# Tuning a nanobody against Alteromonadaceae topoisomerase II

The surface this nanobody covered on Alteromonadaceae topoisomerase II consisted of a valine-rich stretch of beta strand, a helix with exposed glutamates on one side, and an arginine on the other. All structures and binding effects described here came from computation, and none was measured.

Target sequence: MLTYYFSVSLTYEECRVLYLPKNNAVVVIEERGKRIQIPAKNLRPFVSQTGLRGRFRLQVSEDKKLLSLDRVS

Starting nanobody: QVQLVESGGGLVQAGGSLRLSCAVSGRSLDNARVGWFRQAPGKEREFVATILWSVGSTLYADSVKGRFTISRDTAKNMVFLQMNSLKIEDTALYYCAVNGELTLNGKNNPKNYNYWGQGTQVTVSS

Numbering is sequential along each chain, with no antibody scheme applied. Residues marked "target" belong to the topoisomerase, and the rest to the nanobody.

Initially, CDR3 lay along the strand, with Leu102 and Leu104 making main-chain hydrogen bonds to target Val27. CDR2 covered the helix around target Glu14, and CDR1 reached target Asn23. Each variant was built on and compared with the reference, meaning the best design up to that point.

## Variant 1

With valine 55 to tryptophan, asparagine 105 to phenylalanine and asparagine 112 to glutamate included, the binder was predicted to fall far short of the reference. No reliable pose emerged. Asn105 had hydrogen-bonded to the backbone of target Ser7 and Ile29, which a phenyl ring cannot do. Tryptophan may also have crowded the helix, so the cause remained open.

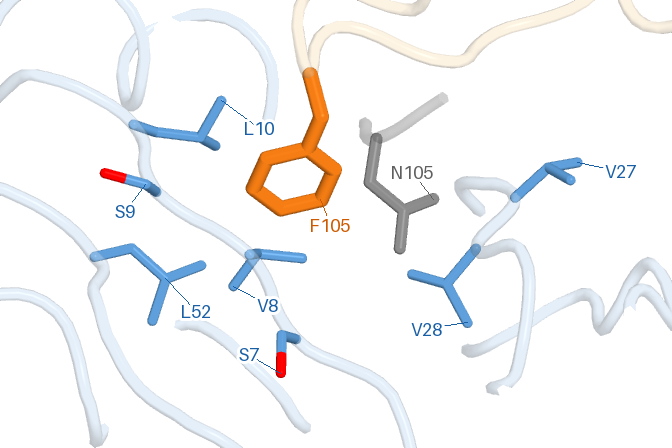
Asparagine 105 to phenylalanine, overlaid on the earlier pose, with the old side chain gray, the new one orange and target residues including Ser7, Val8 and Val28 blue. Dashes in these pictures mark polar contacts in a single prediction; the text counts only contacts that most of the models share.

## Variant 2

With glycine 100 to leucine, glutamate 101 to alanine and threonine 103 to proline in place, modelled engagement of the target was worse. Target Arg35 lost its salt bridge from Glu101 and its hydrogen bonds from Thr103 and Asn112. Pro103 only grazed target Val27, and Leu100 found no lasting partner. CDR3 had apparently given up polar contacts and strand packing without compensation.

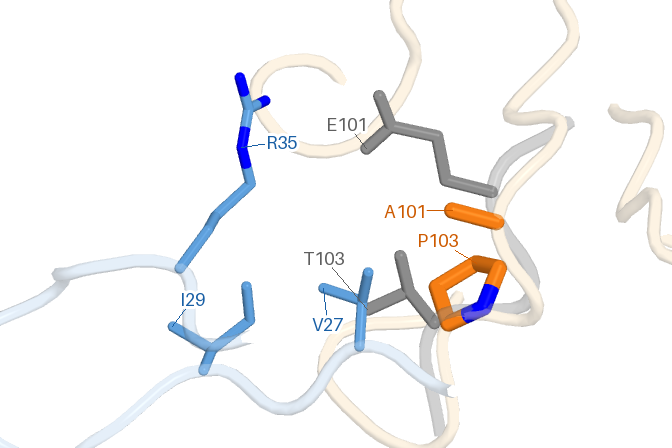
Threonine 103 to proline and glutamate 101 to alanine beside target Val27, Ile29 and Arg35.

## Variant 3

The glutamate 101 to glutamine and leucine 104 to threonine variant showed greatly reduced predicted binding. Its placement was uncertain. Leu104 had nestled among target Leu10, Val26 and Val28, a patch that short, polar threonine probably filled poorly. Glutamine also removed the charge facing target Arg35.

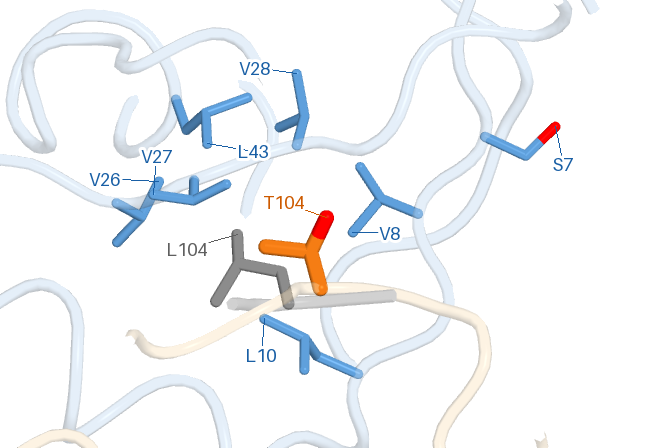
Leucine 104 to threonine near target Leu10, Val26 and Val28.

## Variant 4

When introduced together, aspartate 30 to leucine, serine 54 to lysine and asparagine 105 to leucine severely impaired predicted binding. The complex had no dependable arrangement. Leucine roughly matches asparagine in size but cannot reproduce its side-chain hydrogen bonds. Lysine, replacing a serine that had made a backbone hydrogen bond to target Arg16, may have added repulsion.

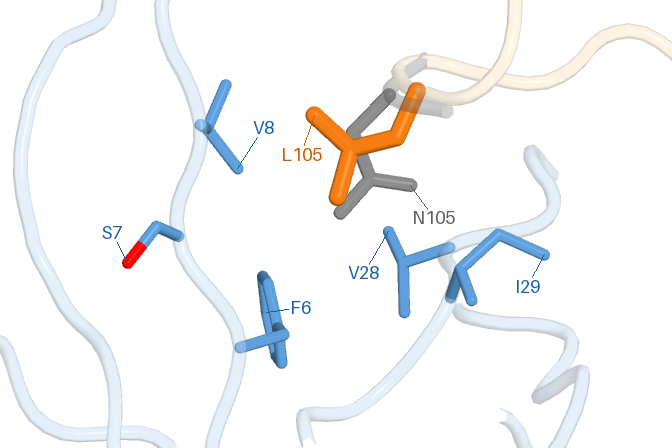
Asparagine 105 to leucine near target Ser7, Val8 and Ile29.

## Variant 5

Carrying asparagine 31 to valine and leucine 104 to glutamine, the binder was expected to trail the reference by a wide margin. It could not be positioned with confidence. Valine could not keep Asn31's hydrogen bond to target Asn23, and burying a glutamine amide in Leu104's hydrophobic site would probably have been costly.

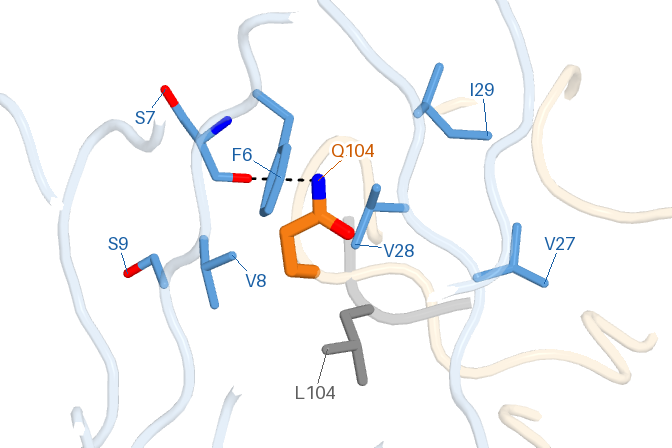
Leucine 104 to glutamine near target Val8, Val27 and Val28.

## Variant 6

With serine 54 to alanine, serine 57 to phenylalanine and leucine 102 to valine in place, the target was engaged less well in the prediction. Phe57 still leaned on target Glu14 but lacked serine's hydrogen bond to it. Val102 kept the backbone pairing but no longer reached target Asn23. These losses seemingly outweighed Ala54's new contact with target Leu20.

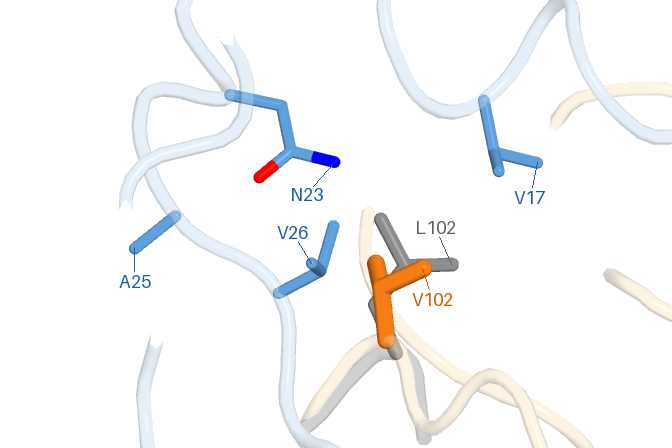
Leucine 102 to valine among target Val17, Asn23, Ala25 and Val26.

## Variant 7

The asparagine 99 to aspartate and lysine 107 to arginine variant showed improved predicted binding and became the reference. In CDR3, Arg107 preserved the salt bridge to target Glu14, while Asp99 brought a negative charge to the edge of target Arg35. Leu102 lost contact with target Val26. Better charge matching or arginine's broader hydrogen-bonding group could explain the gain, but neither mutation was tested alone.

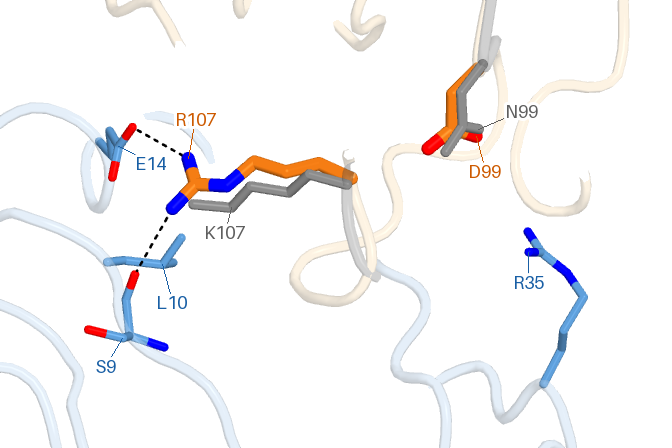
Lysine 107 to arginine and asparagine 99 to aspartate with target Glu14 and Arg35.

## Variant 8

Introducing serine 57 to asparagine and asparagine 112 to alanine weakened computed binding. Asn57 maintained the hydrogen bond to target Glu14. Ala112, however, only brushed target Ile29 and gave up the hydrogen bond to target Arg35. That made position 112 the likelier cause, even though Lys111 picked up a backbone bond to the same arginine.

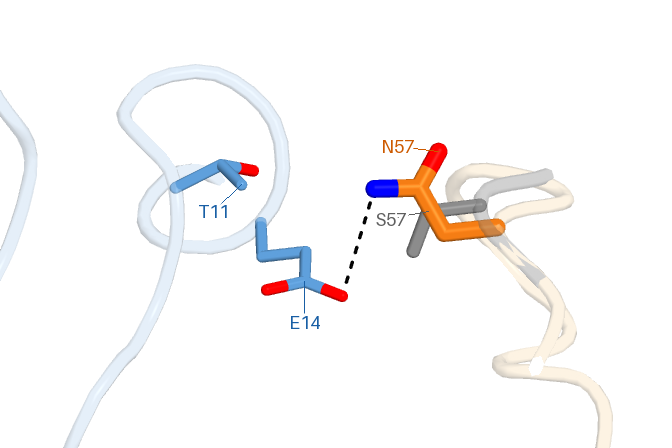
Serine 57 to asparagine beside target Thr11 and Glu14.

## Variant 9

With serine 54 to alanine, glutamate 101 to alanine and asparagine 114 to aspartate included, the binder was predicted to outbind the reference, and all were carried forward. Position 54 traded contact with target Leu20 for a backbone hydrogen bond to target Arg16. Target Arg35 lost its bonds from Glu101 and Thr103, and Asp114 made no persistent contact. These contacts did not explain the gain, though the Glu101 salt bridge was evidently dispensable here.

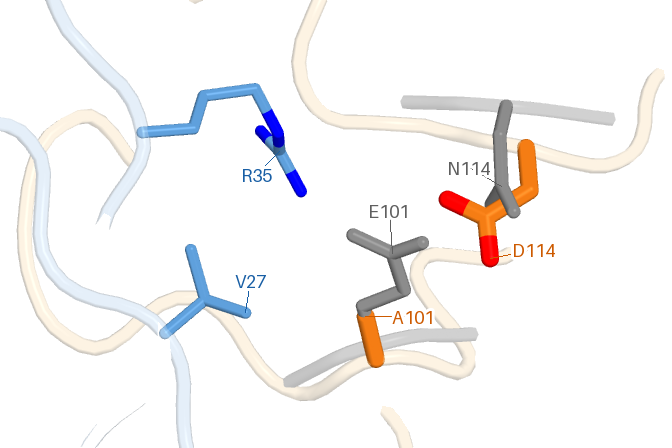
Glutamate 101 to alanine and asparagine 114 to aspartate with target Val27 and Arg35.

## Variant 10

With asparagine 31 to isoleucine and alanine 32 to glycine in place, modelled engagement about matched the reference, which was retained. Position 31 let go of target Asn23, and position 32 stayed off the interface. Elsewhere, Arg107 gained a bond to the backbone of target Ser9, while Ala54 lost its bond to target Arg16. The CDR1 contact appeared to contribute little.

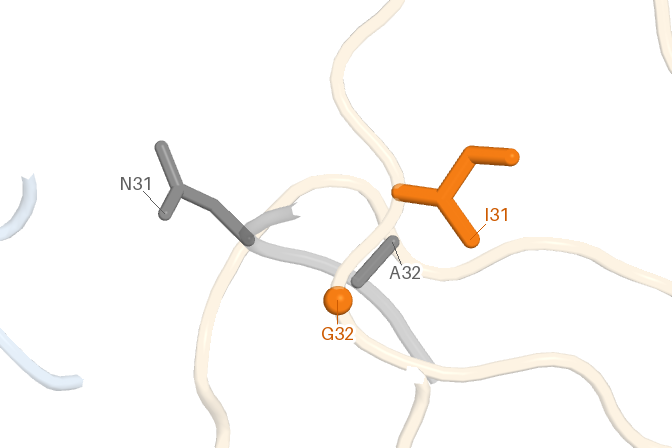
Asparagine 31 to isoleucine and alanine 32 to glycine, with the old binder overlaid on the new pose and no target residue close enough to draw.

## Variant 11

The alanine 32 to glycine, aspartate 99 to glutamate and glycine 100 to leucine variant showed sharply reduced predicted binding. None of these positions consistently touched the target before or after, so the contacts offered no explanation. Since Gly32 had just been tolerated, the larger side chains at 99 and 100 may have distorted the base of CDR3.

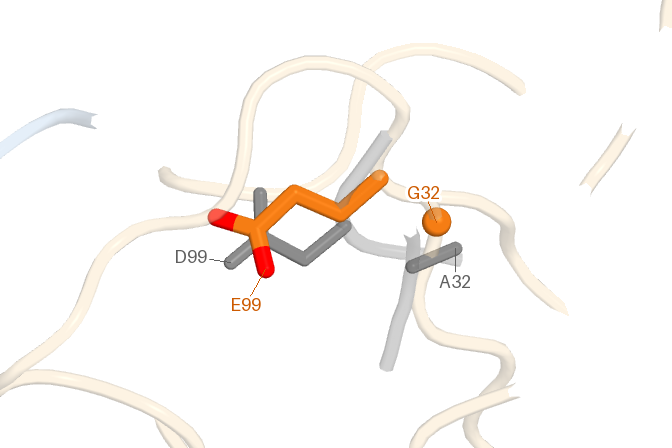
Alanine 32 to glycine and aspartate 99 to glutamate, with no target residue near enough to show.

## Variant 12

Once introduced, leucine 102 to tyrosine, threonine 103 to methionine and asparagine 105 to leucine badly impaired computed binding. No trustworthy pose was found. The original residues had followed the target strand around Val27 and Ile29. Extra bulk may have disrupted that close pairing, while leucine again removed Asn105's hydrogen-bonding amide.

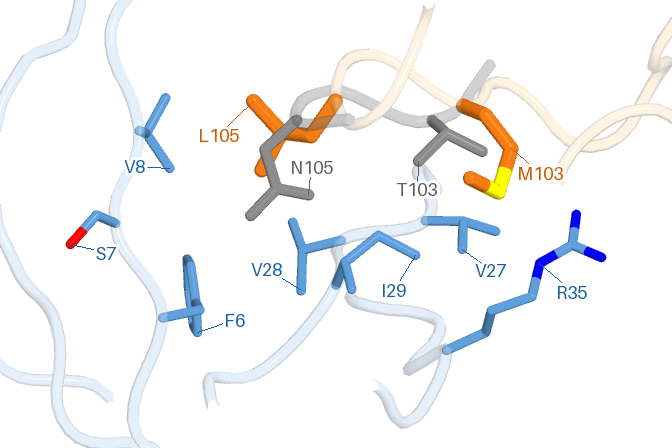
Asparagine 105 to leucine and threonine 103 to methionine near target Ser7, Val27 and Ile29.

## Variant 13

Carrying asparagine 31 to arginine, arginine 33 to alanine and leucine 102 to arginine, the binder was predicted to underperform the reference heavily. Arg31 bonded to the backbone of target Pro21 and Lys22, and Arg102 to that of target Ala25. However, target Val17 lost its packing from positions 52 and 102, and Arg33's light touch on target Leu10 disappeared. The new hydrogen bonds may not have repaid placing a charge on a hydrophobic surface.

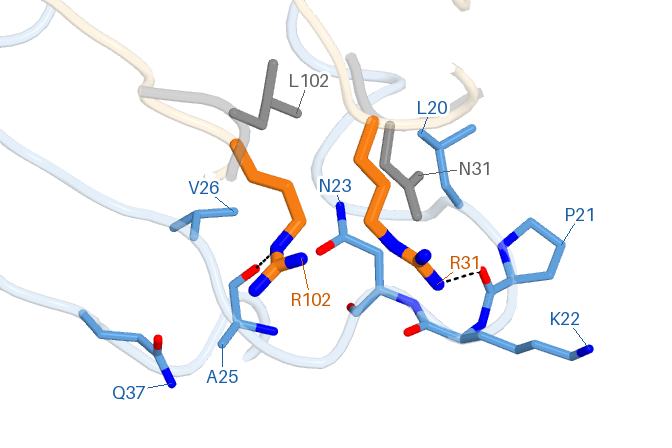
Leucine 102 to arginine and asparagine 31 to arginine near target Pro21, Lys22, Asn23 and Ala25.

## Variant 14

With leucine 52 to phenylalanine, serine 57 to arginine and leucine 102 to glutamine in place, predicted engagement was far worse. Salt bridges formed from Arg57 to target Glu13 and from Asp99 to target Arg35. Meanwhile, positions 52 and 102 left target Val17, and Ser57's hydrogen bond to target Glu14 vanished. The added ion pairs apparently could not offset a poorer fit against the helix.

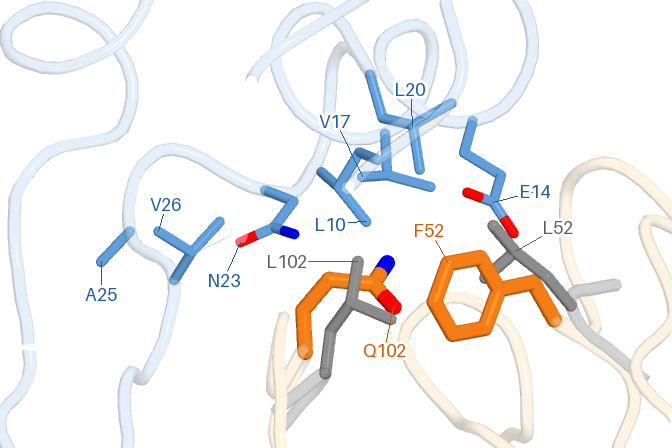
Leucine 102 to glutamine and leucine 52 to phenylalanine around target Glu14, Val17 and Val26.

## Variant 15

The asparagine 31 to isoleucine, alanine 101 to tryptophan and asparagine 105 to proline variant showed much weaker modelled binding. Its pose was unresolved. Ile31 had been tolerated earlier, which pointed toward CDR3. Tryptophan may have been too large beside target Val27, and proline both removed Asn105's amide and constrained the backbone.

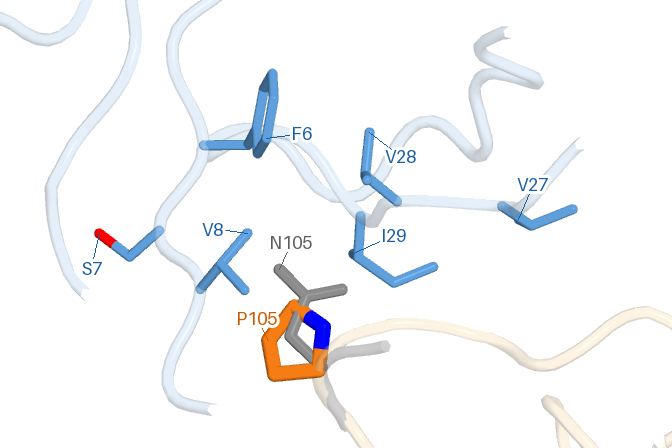
Asparagine 105 to proline beside target Ser7, Val8 and Ile29.

## Variant 16

When introduced together, leucine 52 to isoleucine, leucine 104 to glutamate and arginine 107 to leucine greatly impaired predicted binding. The nanobody could not be placed reliably. Glutamate probably suited the patch formed by target Val8, Leu10, Val26 and Val28 poorly, because burying a charge is expensive. Leucine at 107 also ruled out that position's salt bridge to target Glu14.

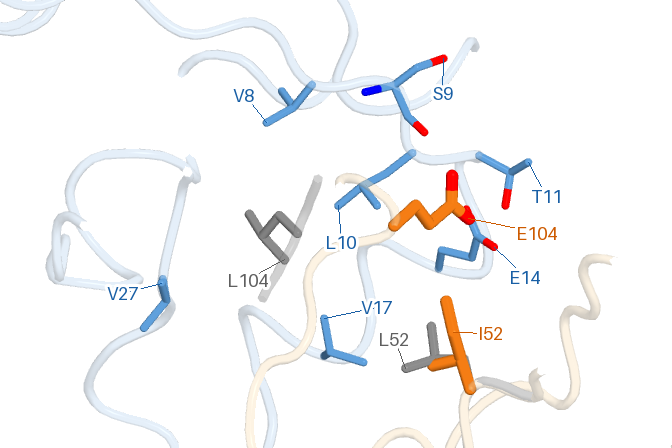
Leucine 104 to glutamate and leucine 52 to isoleucine, overlaid on the earlier pose near target Val8, Leu10, Glu14 and Val17.

## Variant 17

With asparagine 31 to isoleucine, alanine 32 to glycine and leucine 52 to arginine included, the binder was predicted to outbind the reference and replaced it. Arg52 in CDR2 gave up packing against target Val17 and formed a salt bridge to target Glu14. Leu102 shifted from target Val17 to target Leu20, Ala101 settled against target Val27, and Asp99 paired with target Arg35 as Asn112's bond to it lapsed.

The CDR1 mutations alone had been roughly neutral on the same reference in variant 10, so Arg52 made the difference here, plausibly by complementing the acidic patch on the helix.

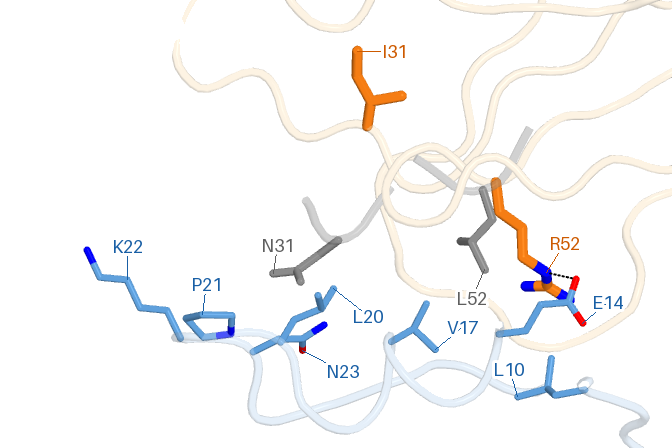
Leucine 52 to arginine and asparagine 31 to isoleucine with target Glu14, Val17, Leu20 and Asn23.

## Variant 18

With serine 57 to arginine, aspartate 99 to asparagine and leucine 102 to glycine in place, computed engagement fell steeply. Arg57 lost hold of target Glu14, and Asn99 lost the salt bridge to target Arg35. Gly102 kept the main-chain bond to target Val27 but had no side chain to rest on target Leu20 and Asn23. A new salt bridge from Asp30 to target Arg16 evidently did not compensate.

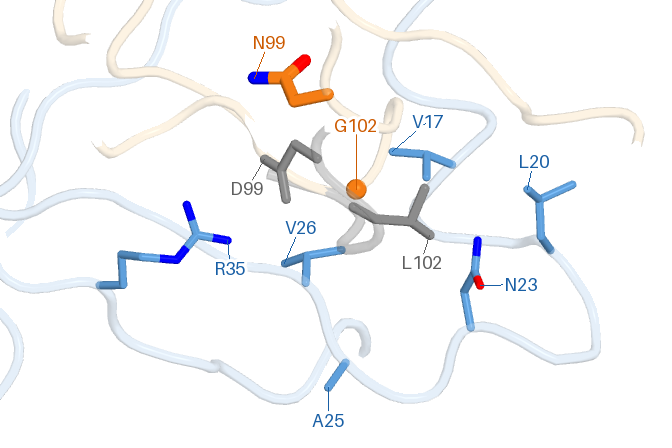
Leucine 102 to glycine and aspartate 99 to asparagine with target Leu20, Asn23 and Arg35.

## Variant 19

The arginine 52 to leucine, alanine 54 to serine and valine 55 to leucine variant showed greatly reduced predicted binding. Both leucines lay against target Val17, but Arg52's salt bridge to target Glu14 was gone. Target Leu20 also lost Leu102 and was only skimmed by Ser54. The result fitted a preference for positive charge at 52, although the other mutations may have contributed.

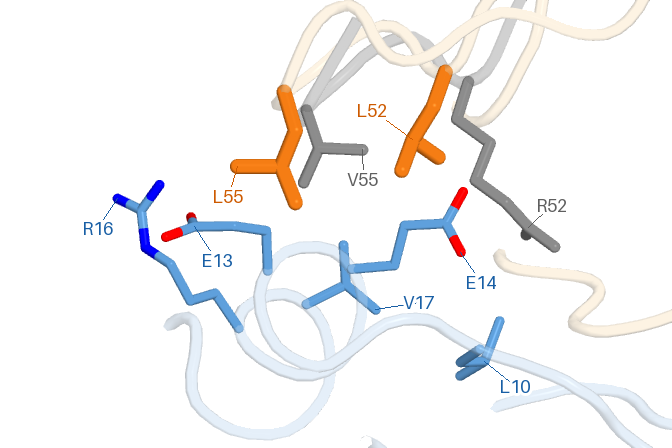
Valine 55 to leucine and arginine 52 to leucine beside target Glu14, Arg16 and Val17.

## The final design and what this target wants

Variant 17 was the best overall, with a confidently modelled interface and far better predicted binding than the start. It differed from the starting nanobody by carrying Ile31, Gly32, Arg52, Ala54, Asp99, Ala101, Arg107 and Asp114.

Final nanobody: QVQLVESGGGLVQAGGSLRLSCAVSGRSLDIGRVGWFRQAPGKEREFVATIRWAVGSTLYADSVKGRFTISRDTAKNMVFLQMNSLKIEDTALYYCAVDGALTLNGRNNPKNYDYWGQGTQVTVSS

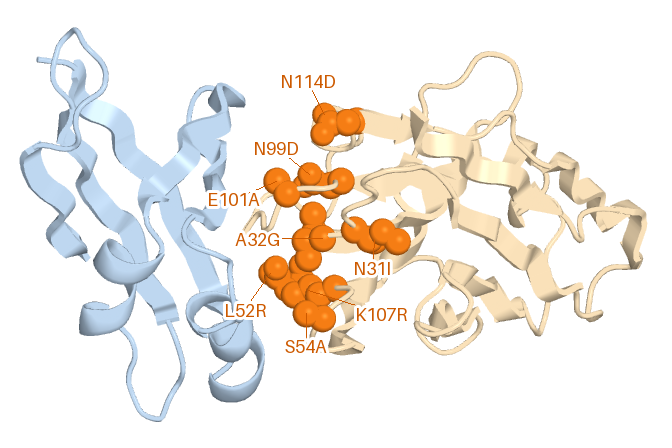
The whole final complex, with the target pale blue, the binder pale orange and side chains that differ from the start shown as orange spheres.

Along the strand, the predictions favored a CDR3 paired backbone to backbone with target Val27. That meant leucines at 102 and 104 for hydrophobic packing, threonine at 103 against target Val27 and Ile29, and asparagine at 105 to bond with the backbone of target Ser7 and Ile29. Every variant that altered this stretch lost ground, though each carried several mutations.

On either side, they favored complementary charge: arginines at 52 and 107 plus the small hydrogen-bonding Ser57 around target Glu14, and Asp99 with Asn112 near target Arg35. Alanine at 54 and 101, valine at 55 and glycine at 100 suited the surrounding positions, while direct CDR1 contact looked optional.

The predictions argued against polar or charged residues at 102 and 104, hydrophobic replacements for Asn105, and added bulk or proline along the strand-pairing segment. Extra polar contacts at the rim did not rescue variants that disturbed this core.